Our target was a DUF2383 domain-containing protein: MNNEQTISVLNDLLQITNDRIKGFEKVEGKVWEMYPDIKDEYDRMISQSKVMKNELINLITEKNGVPQDSPSIAGAIHRTWIDIKNSFTVGNLENSTLENVVFGEKAAIEAYQNALDTGELCEKSTKIVGEQLRNLKDSYRQFKKIEEYKKE

The starting design was this 93-residue minibinder: PSEETKEAAKSVLGKFIRIFEVAGDDDLLMKTMYEIARELNSKSLEELEYFYEYYKKKAKEYKKQGDKMKVQAARFAMIIVKEAIEKKKKALQ

Predicted structure:
Amino acid sequence: MNNEQTISVLNDLLQITNDRIKGFEKVEGKVWEMYPDIKDEYDRMISQSKVMKNELINLITEKNGVPQDSPSIAGAIHRTWIDIKNSFTVGNLENSTLENVVFGEKAAIEAYQNALDTGELCEKSTKIVGEQLRNLKDSYRQFKKIEEYKKE
Amino acid sequence: PSEETKEAAKSVLGKFIRIFEVAGDDDLLMKTMYEIARELNSKSLEELEYFYEYYKKKAKEYKKQGDKMKVQAARFAMIIVKEAIEKKKKALQ
Repeated sequence: MNNEQTISVLNDLLQITNDRIKGFEKVEGKVWEMYPDIKDEYDRMISQSKVMKNELINLITEKNGVPQDSPSIAGAIHRTWIDIKNSFTVGNLENSTLENVVFGEKAAIEAYQNALDTGELCEKSTKIVGEQLRNLKDSYRQFKKIEEYKKE
Repeated sequence: PSEETKEAAKSVLGKFIRIFEVAGDDDLLMKTMYEIARELNSKSLEELEYFYEYYKKKAKEYKKQGDKMKVQAARFAMIIVKEAIEKKKKALQ
């Protein structure tokens, strides 16, 4: 019934998903040499993020909305802040990369939960977004374990 | 540029500086970042171009004053405003 409200919420989630993908694009090749297990989980998250992105685009398009396929400015601010903060620590490129991924996952989880809580999603969108939220929580738990392992 | 645009540029720069001041408080940090994003999303391309040049000027002024933290804040602001400009340009295409 509220297609316009549903489209607006779905576009917010689409921008968050683009922030996740942008964060993944910052990963450098040297990280894979040090932490090969990260590579496998990382590739799964990229594939998952692309599937989730397409699902959101399809939902928006089915409702005659225009997908807003771009990262958010808030995400850009946070990614840049992490780079600045970590530049004070020698040789800390890997931490900047992992912090960007963890931030993206946490922000996405919060946005997805808020989207579900609004009641502005139609039944089909609620089901799909709910499944995406479950996948995000699984990814967050895996990356948080890796981050904690690195800190020693 | 209008007096409102000039005041907004100063206010936004103040918020970029605040990020460095509240870096240890995640809630205030997130709030400040979202406030900046909201303001920049509301600005026209012409206003954002003014913001960029203003922050470039302020970075030079802070460098002459020896205020390293404010130099970093102004350069941070330049990076983000450039991103906002590019995002706005893509939306017009």

The site was mostly helical and hydrophobic, running from the target's Ile73 through Ile77 and Trp81 to Phe88, with Phe103 alongside and the polar Gln15 and Ser70 at one edge. Binder helices 1, 2 and 4 faced it. Every structure and binding effect here was predicted by computation rather than measured. Residues belong to the binder unless assigned to the target, and each trial was compared with the working design, the best up to that point.

The first trial was p.Met30Phe + p.Gln72Ile. Met30, on helix 2, lay against the target's Phe103, and Gln72, on helix 4, against its Phe88. The pair was predicted to be neutral and was not kept. Phe30 also reached target Lys106, Ala107 and Glu110, and Ile72 added target Ile84, so broader contact alone was apparently not enough.

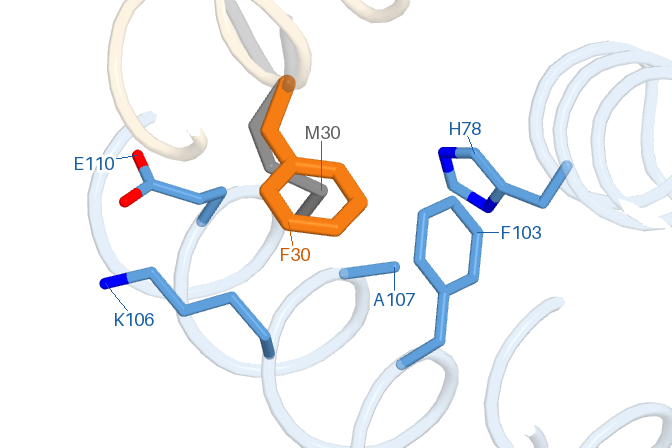
The p.Met30Phe change near target His78, Phe103, Lys106, Ala107 and Glu110, overlaid in the new pose, with the old side chain gray, the new one orange and target residues blue. The close-ups each come from a single predicted structure, whose polar contacts are dashed; the text counts only contacts that most of the models share.

Next came p.Ala37Tyr, where a helix 2 methyl group met the target's Ile73 and Ala74. Predicted affinity fell sharply. The variant could not be placed reliably on the target, probably because an aromatic ring had no room between closely approaching helices.

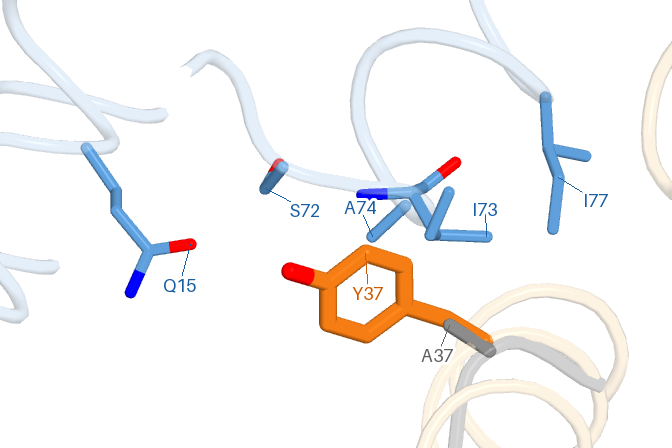
The p.Ala37Tyr change, laid onto the earlier pose, with target Gln15, Ser72, Ile73, Ala74 and Ile77.

Trial 3, p.Gln72Met, returned to the glutamine beside target Phe88. Predicted affinity held level, and the starting design stayed. Methionine kept that contact, suggesting that either flexible side chain could serve. Elsewhere, Asp26 came near the like-charged target Glu99.

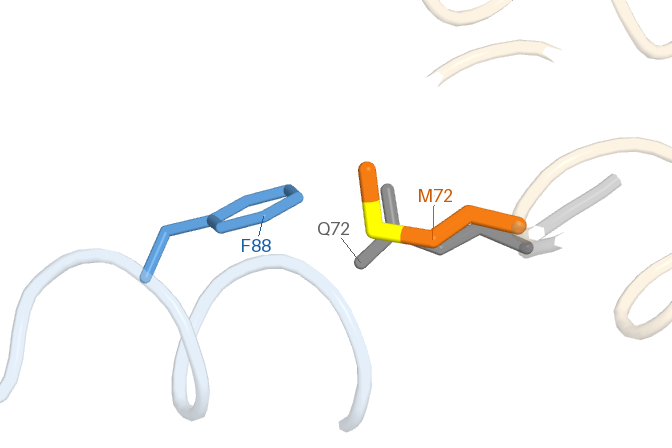
The p.Gln72Met change beside target Phe88.

In p.Ala23Val + p.Tyr34Val, the old residues were a loop alanine touching target Trp81 and a helix 2 tyrosine touching target Ala74. This was a poorer predicted binder, with no dependable pose. Crowding at position 23 or loss of the ring at 34 could have been responsible.

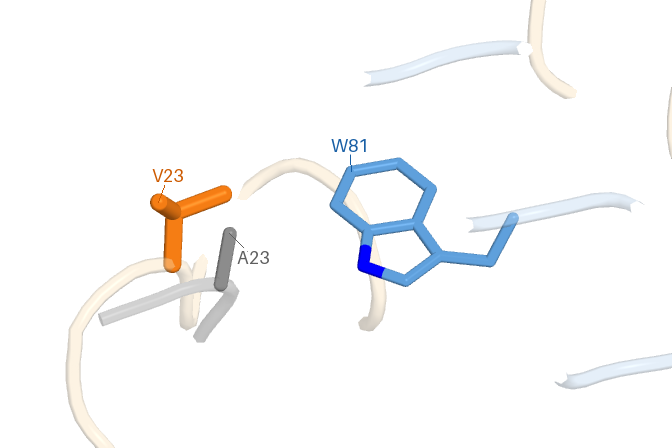
The p.Ala23Val change, laid onto the earlier pose, with target Trp81.

Trial 5, p.Ala23Leu + p.Ala37Val, replaced the alanine on target Trp81 and the one on target Ile73 and Ala74. It was predicted to bind far more weakly, and its placement was uncertain. Both side chains had grown, again suggesting tight spaces, though their effects could not be separated.

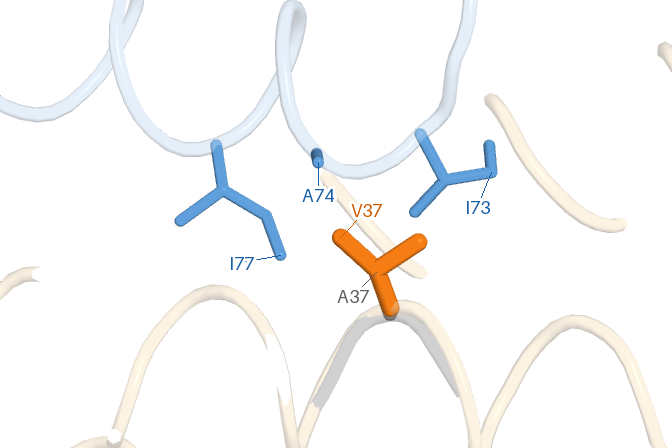
The p.Ala37Val change, laid onto the earlier pose, with target Ile73, Ala74 and Ile77.

Then p.Tyr34Phe + p.Gln72Ser altered the residues touching target Ala74 and Phe88, respectively. Predicted affinity was essentially unchanged, and neither was adopted. Phe34 still met target Ala74, while Ser72 made no lasting contact. The tyrosine hydroxyl and the glutamine's reach both seemed dispensable here.

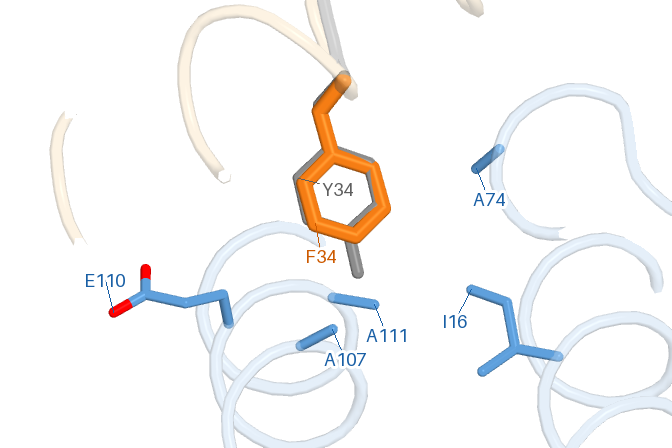
The p.Tyr34Phe change, overlaid in the new pose, with target Ile16, Ala74, Ala107, Glu110 and Ala111.

Trial 7 was p.Met30Ile + p.Ile79Thr. Met30 rested on target Phe103, and Ile79, in helix 4, on target Thr80. The variant was predicted to bind more tightly and became the working design. Ile30 met target Phe103, Lys106 and Ala107, whereas Thr79 only grazed target Thr80. Ala84 gained contact with target Ile73, and Lys87 lost its hydrogen bond to target Ser70. The stiffer, branched isoleucine may have fitted better, but the credit belongs to the pair.

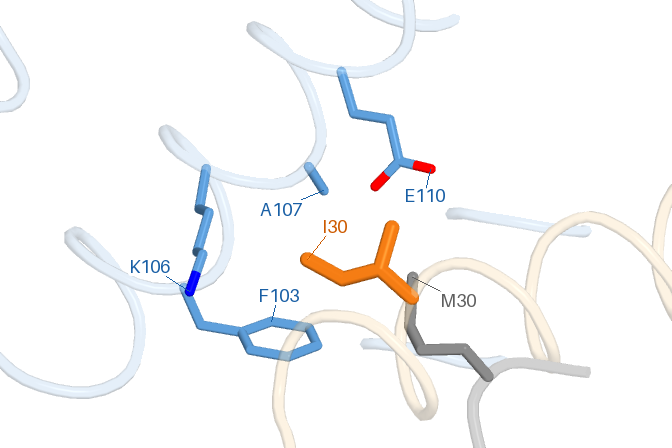
The p.Met30Ile change with target Phe103, Lys106, Ala107 and Glu110.

On that background came p.Gln72Met + p.Lys87Asn. Gln72 touched target Phe88, while Lys87, further along helix 4, leaned on target Ile73 and hydrogen-bonded to the backbone of target Pro71. The pair was predicted to be neutral and was set aside. Both packing contacts disappeared, but Asn87 preserved the backbone bond, which perhaps sufficed.

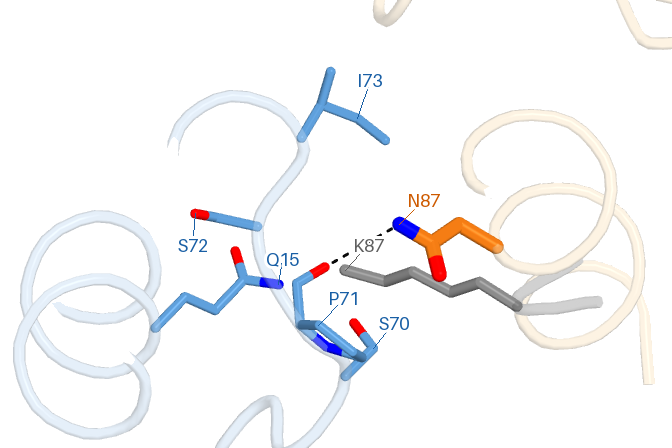
The p.Lys87Asn change with target Gln15, Ser70, Pro71, Ser72 and Ile73.

Trial 9, p.Met33Glu, changed a helix 2 residue nestled among the target's Ile77, His78, Trp81 and Phe103. Predicted affinity decreased. Glu33 formed a hydrogen bond to target His78 but lost target Trp81. The new bond probably could not repay that loss and the cost of stripping water from a carboxylate.

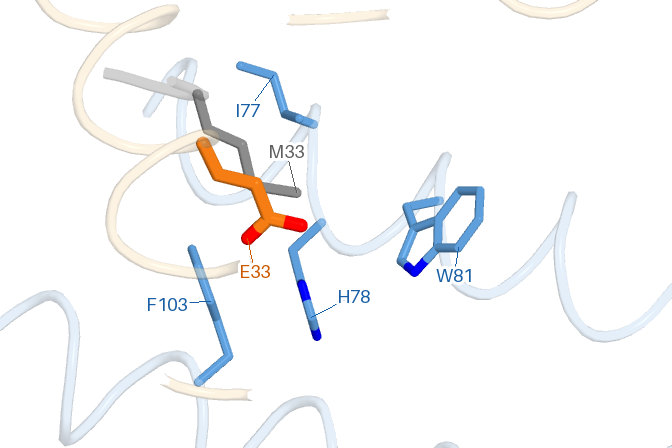
The p.Met33Glu change with target Ile77, His78, Trp81 and Phe103.

Next was p.Ile30Phe + p.Ala84Met. Ile30 contacted target Phe103, Lys106 and Ala107, and Ala84, on helix 4, contacted target Ile73. The combination was predicted to be strongly deleterious, and no trustworthy pose emerged. Since Phe30 had been tolerated earlier, crowding by Met84 seemed the likelier cause, although the backgrounds differed.

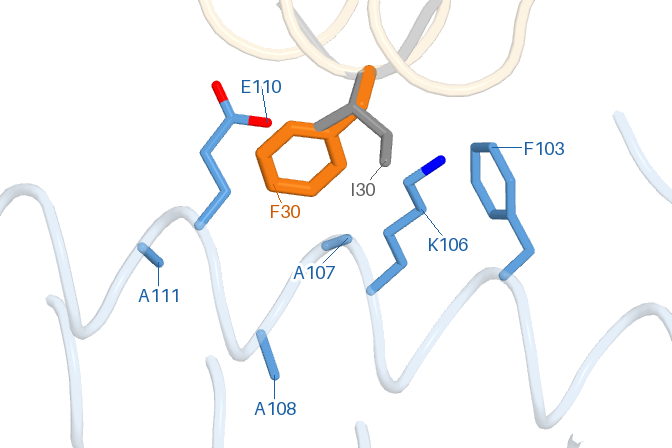
The p.Ile30Phe change, laid onto the earlier pose, with target Phe103, Lys106, Ala107, Ala108, Glu110 and Ala111.

Trial 11, p.Lys43Met + p.Val71Ala, involved a loop lysine and a helix 4 valine, neither in sustained contact with the target. Predicted affinity rose, and both changes entered the working design. The new residues made no consistent contact either, and Ala84 lost touch with target Ile73. The contacts did not explain the gain.

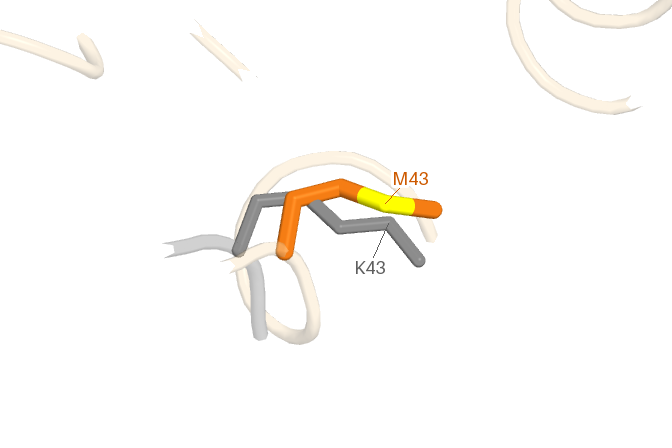
The p.Lys43Met change, with no target residue near enough to draw.

Then came p.Ile30Met + p.Gln72Asp, replacing the isoleucine against target Phe103, Lys106 and Ala107 and the glutamine against target Phe88. This variant was predicted to bind more weakly. Met30 kept the same partners, but Asp72 scarcely reached target Phe88, and Tyr34 lost the packing and backbone hydrogen bond it had by then made with target Ala107. Methionine may have seated helix 2 less well, or a charge may have suited the aromatic edge poorly.

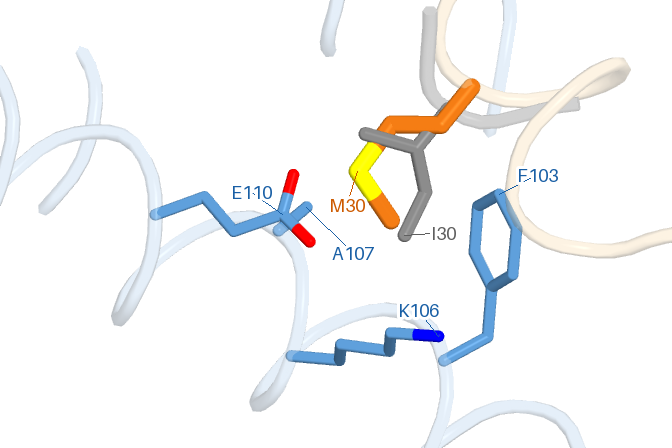
The p.Ile30Met change with target Phe103, Lys106, Ala107 and Glu110.

Trial 13 was p.Ala23Gly + p.Phe76Asn. Ala23 touched target Trp81, and Phe76, on helix 4, spanned target Ile77, Thr80, Trp81 and Ile84. The result was a much poorer predicted binder. Gly23 only brushed the tryptophan, and Asn76 retained just target Thr80. Uncovering this hydrophobic patch was the likely cost, perhaps compounded by a looser loop.

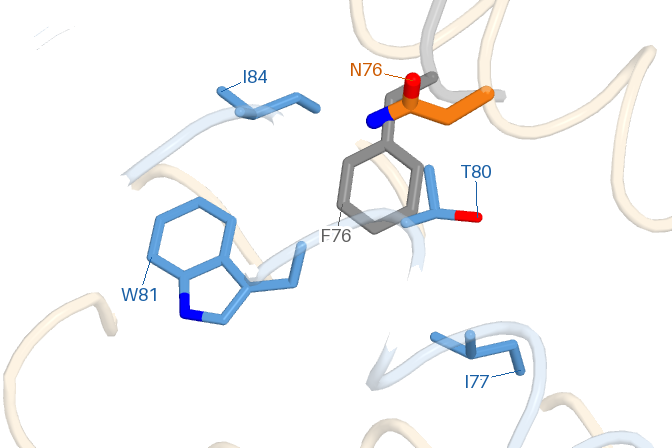
The p.Phe76Asn change with target Ile77, Thr80, Trp81 and Ile84.

The change p.Gly24Asp fell at a loop position with no persistent target contact. It was predicted to be beneficial and joined the working design. Asp24 had no regular target partner either, so contacts offered no explanation. It may have restrained the loop, since aspartate allows fewer backbone shapes than glycine.

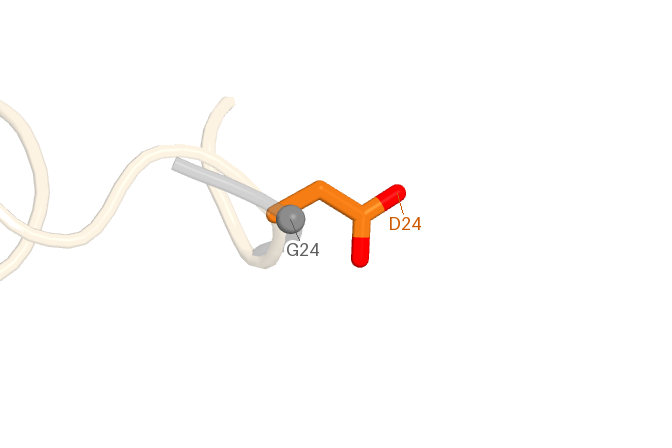
The p.Gly24Asp change, with no target residue near enough to draw.

Trial 15 was p.Lys87Tyr. In the working design, Lys87 now hydrogen-bonded to the target's Gln15, Ser70 and Pro71 backbone, and lay along its Ile73. Predicted affinity fell. Tyr87 kept only the contact with target Ile73, which Leu40 also reached. Packing apparently could not replace the hydrogen bonds at this polar edge.

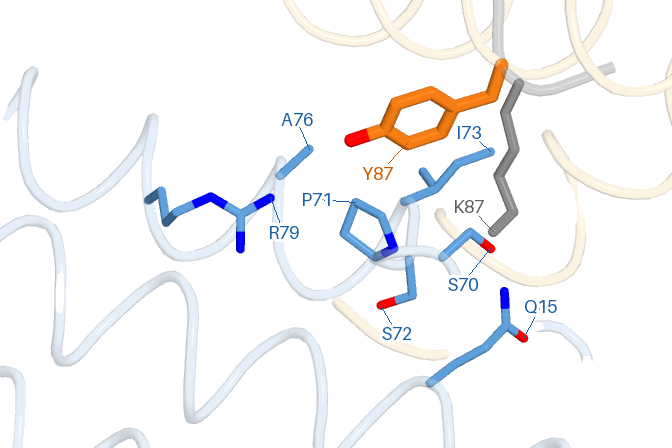
The p.Lys87Tyr change with target Gln15, Ser70, Pro71, Ser72, Ile73, Ala76 and Arg79.

With p.Ile36Asp we returned to helix 2, where isoleucine pressed against target Ile77. Predicted affinity decreased steeply. Asp36 hardly met that residue, and although Leu29 gained target Trp81, Met33 lost it. Tyr34 also parted from target Ala107, and Lys87 lost its bond to target Gln15. A charge facing a hydrophobic surface probably unsettled the wider interface.

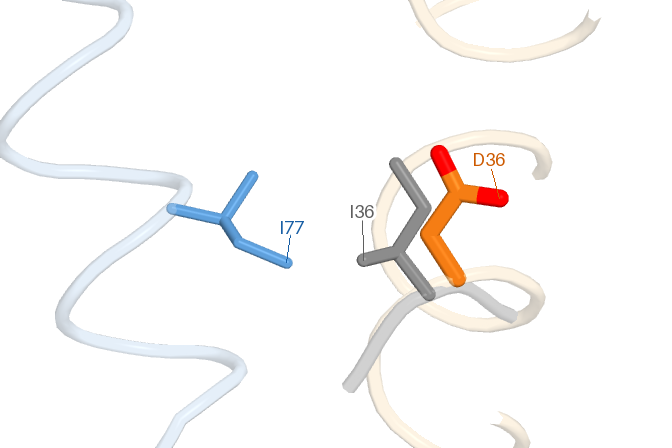
The p.Ile36Asp change beside target Ile77.

Trial 17, p.Asp26Ser, changed a residue early in helix 2 that touched target Phe103. The variant was predicted to bind about equally well, so Asp26 stayed. Serine kept the contact and added a hydrogen bond to target Lys106, perhaps worth little where water could compete.

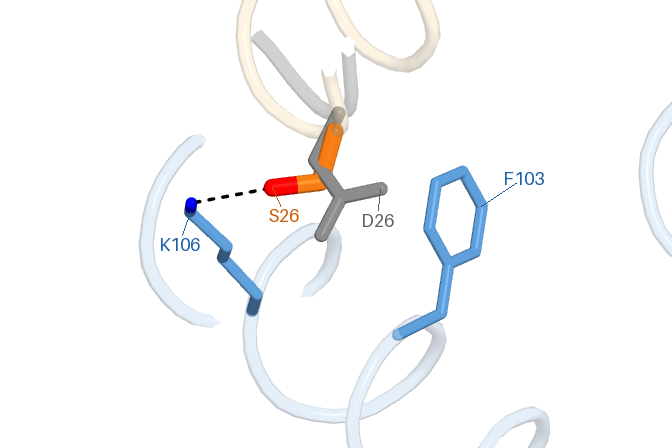
The p.Asp26Ser change with target Phe103 and Lys106.

Trial 18 was p.Phe76Met + p.Lys87Tyr. Phe76 covered target Ile77, Thr80, Trp81 and Ile84, while Lys87 bonded to target Gln15, Ser70 and Pro71 and touched target Ile73. The pair was predicted to be deleterious. Met76 lost target Thr80 and Tyr87 lost the hydrogen bonds, though Tyr34 gained target Ile16 and Leu40 gained target Ile73. Tyr87 alone had already lowered predicted affinity, so methionine's own effect remained unclear.

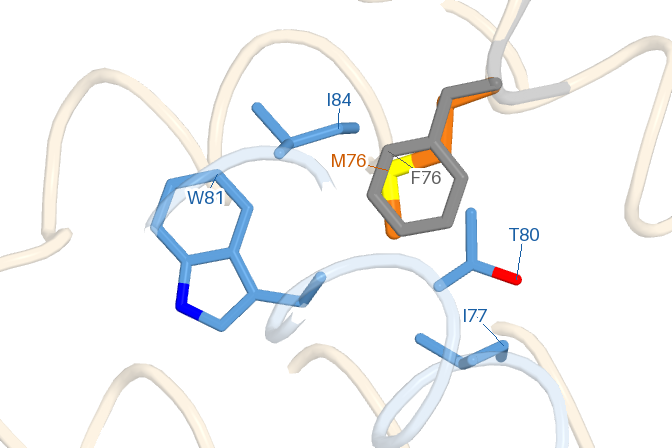
The p.Phe76Met change with target Ile77, Thr80, Trp81 and Ile84.

The best design overall, a far better predicted binder than the start, carried p.Gly24Asp + p.Met30Ile + p.Lys43Met + p.Val71Ala + p.Ile79Thr and had a confidently modelled interface: PSEETKEAAKSVLGKFIRIFEVADDDDLLIKTMYEIARELNSMSLEELEYFYEYYKKKAKEYKKQGDKMKAQAARFAMTIVKEAIEKKKKALQ

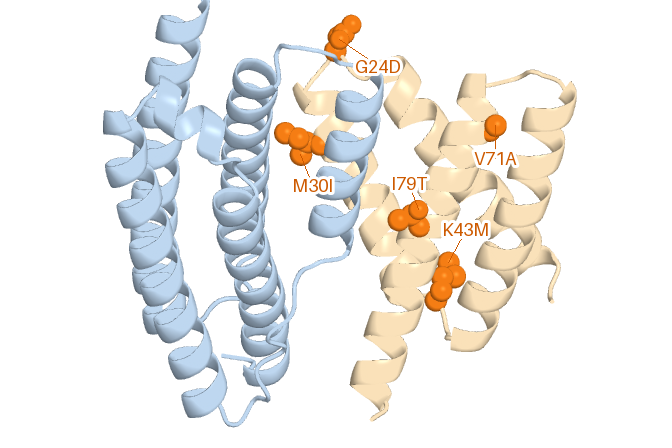
The final complex, with the target pale blue, the binder pale orange and side chains that differ from the start as orange spheres.

So what did this target want? The predictions favored a hydrophobic face over its Ile77, Trp81 and Ile84, built from Met33, Ile36 and Phe76 and supported by the untested Ile19, Phe20 and Ile80. Around that face they favored small alanines at 23 and 37, probably an aromatic ring at 34 and isoleucine at 30, and a side chain at 87 able to hydrogen-bond to the backbone of target Pro71. Position 72 was fairly tolerant, and some gains came from outside the contact surface, through Asp24 and through Met43 with Ala71. The predictions argued against acidic residues at 33 or 36, bulk at 37 and probably 84, tyrosine at 87 and, on the evidence of a paired change, a small polar residue at 76.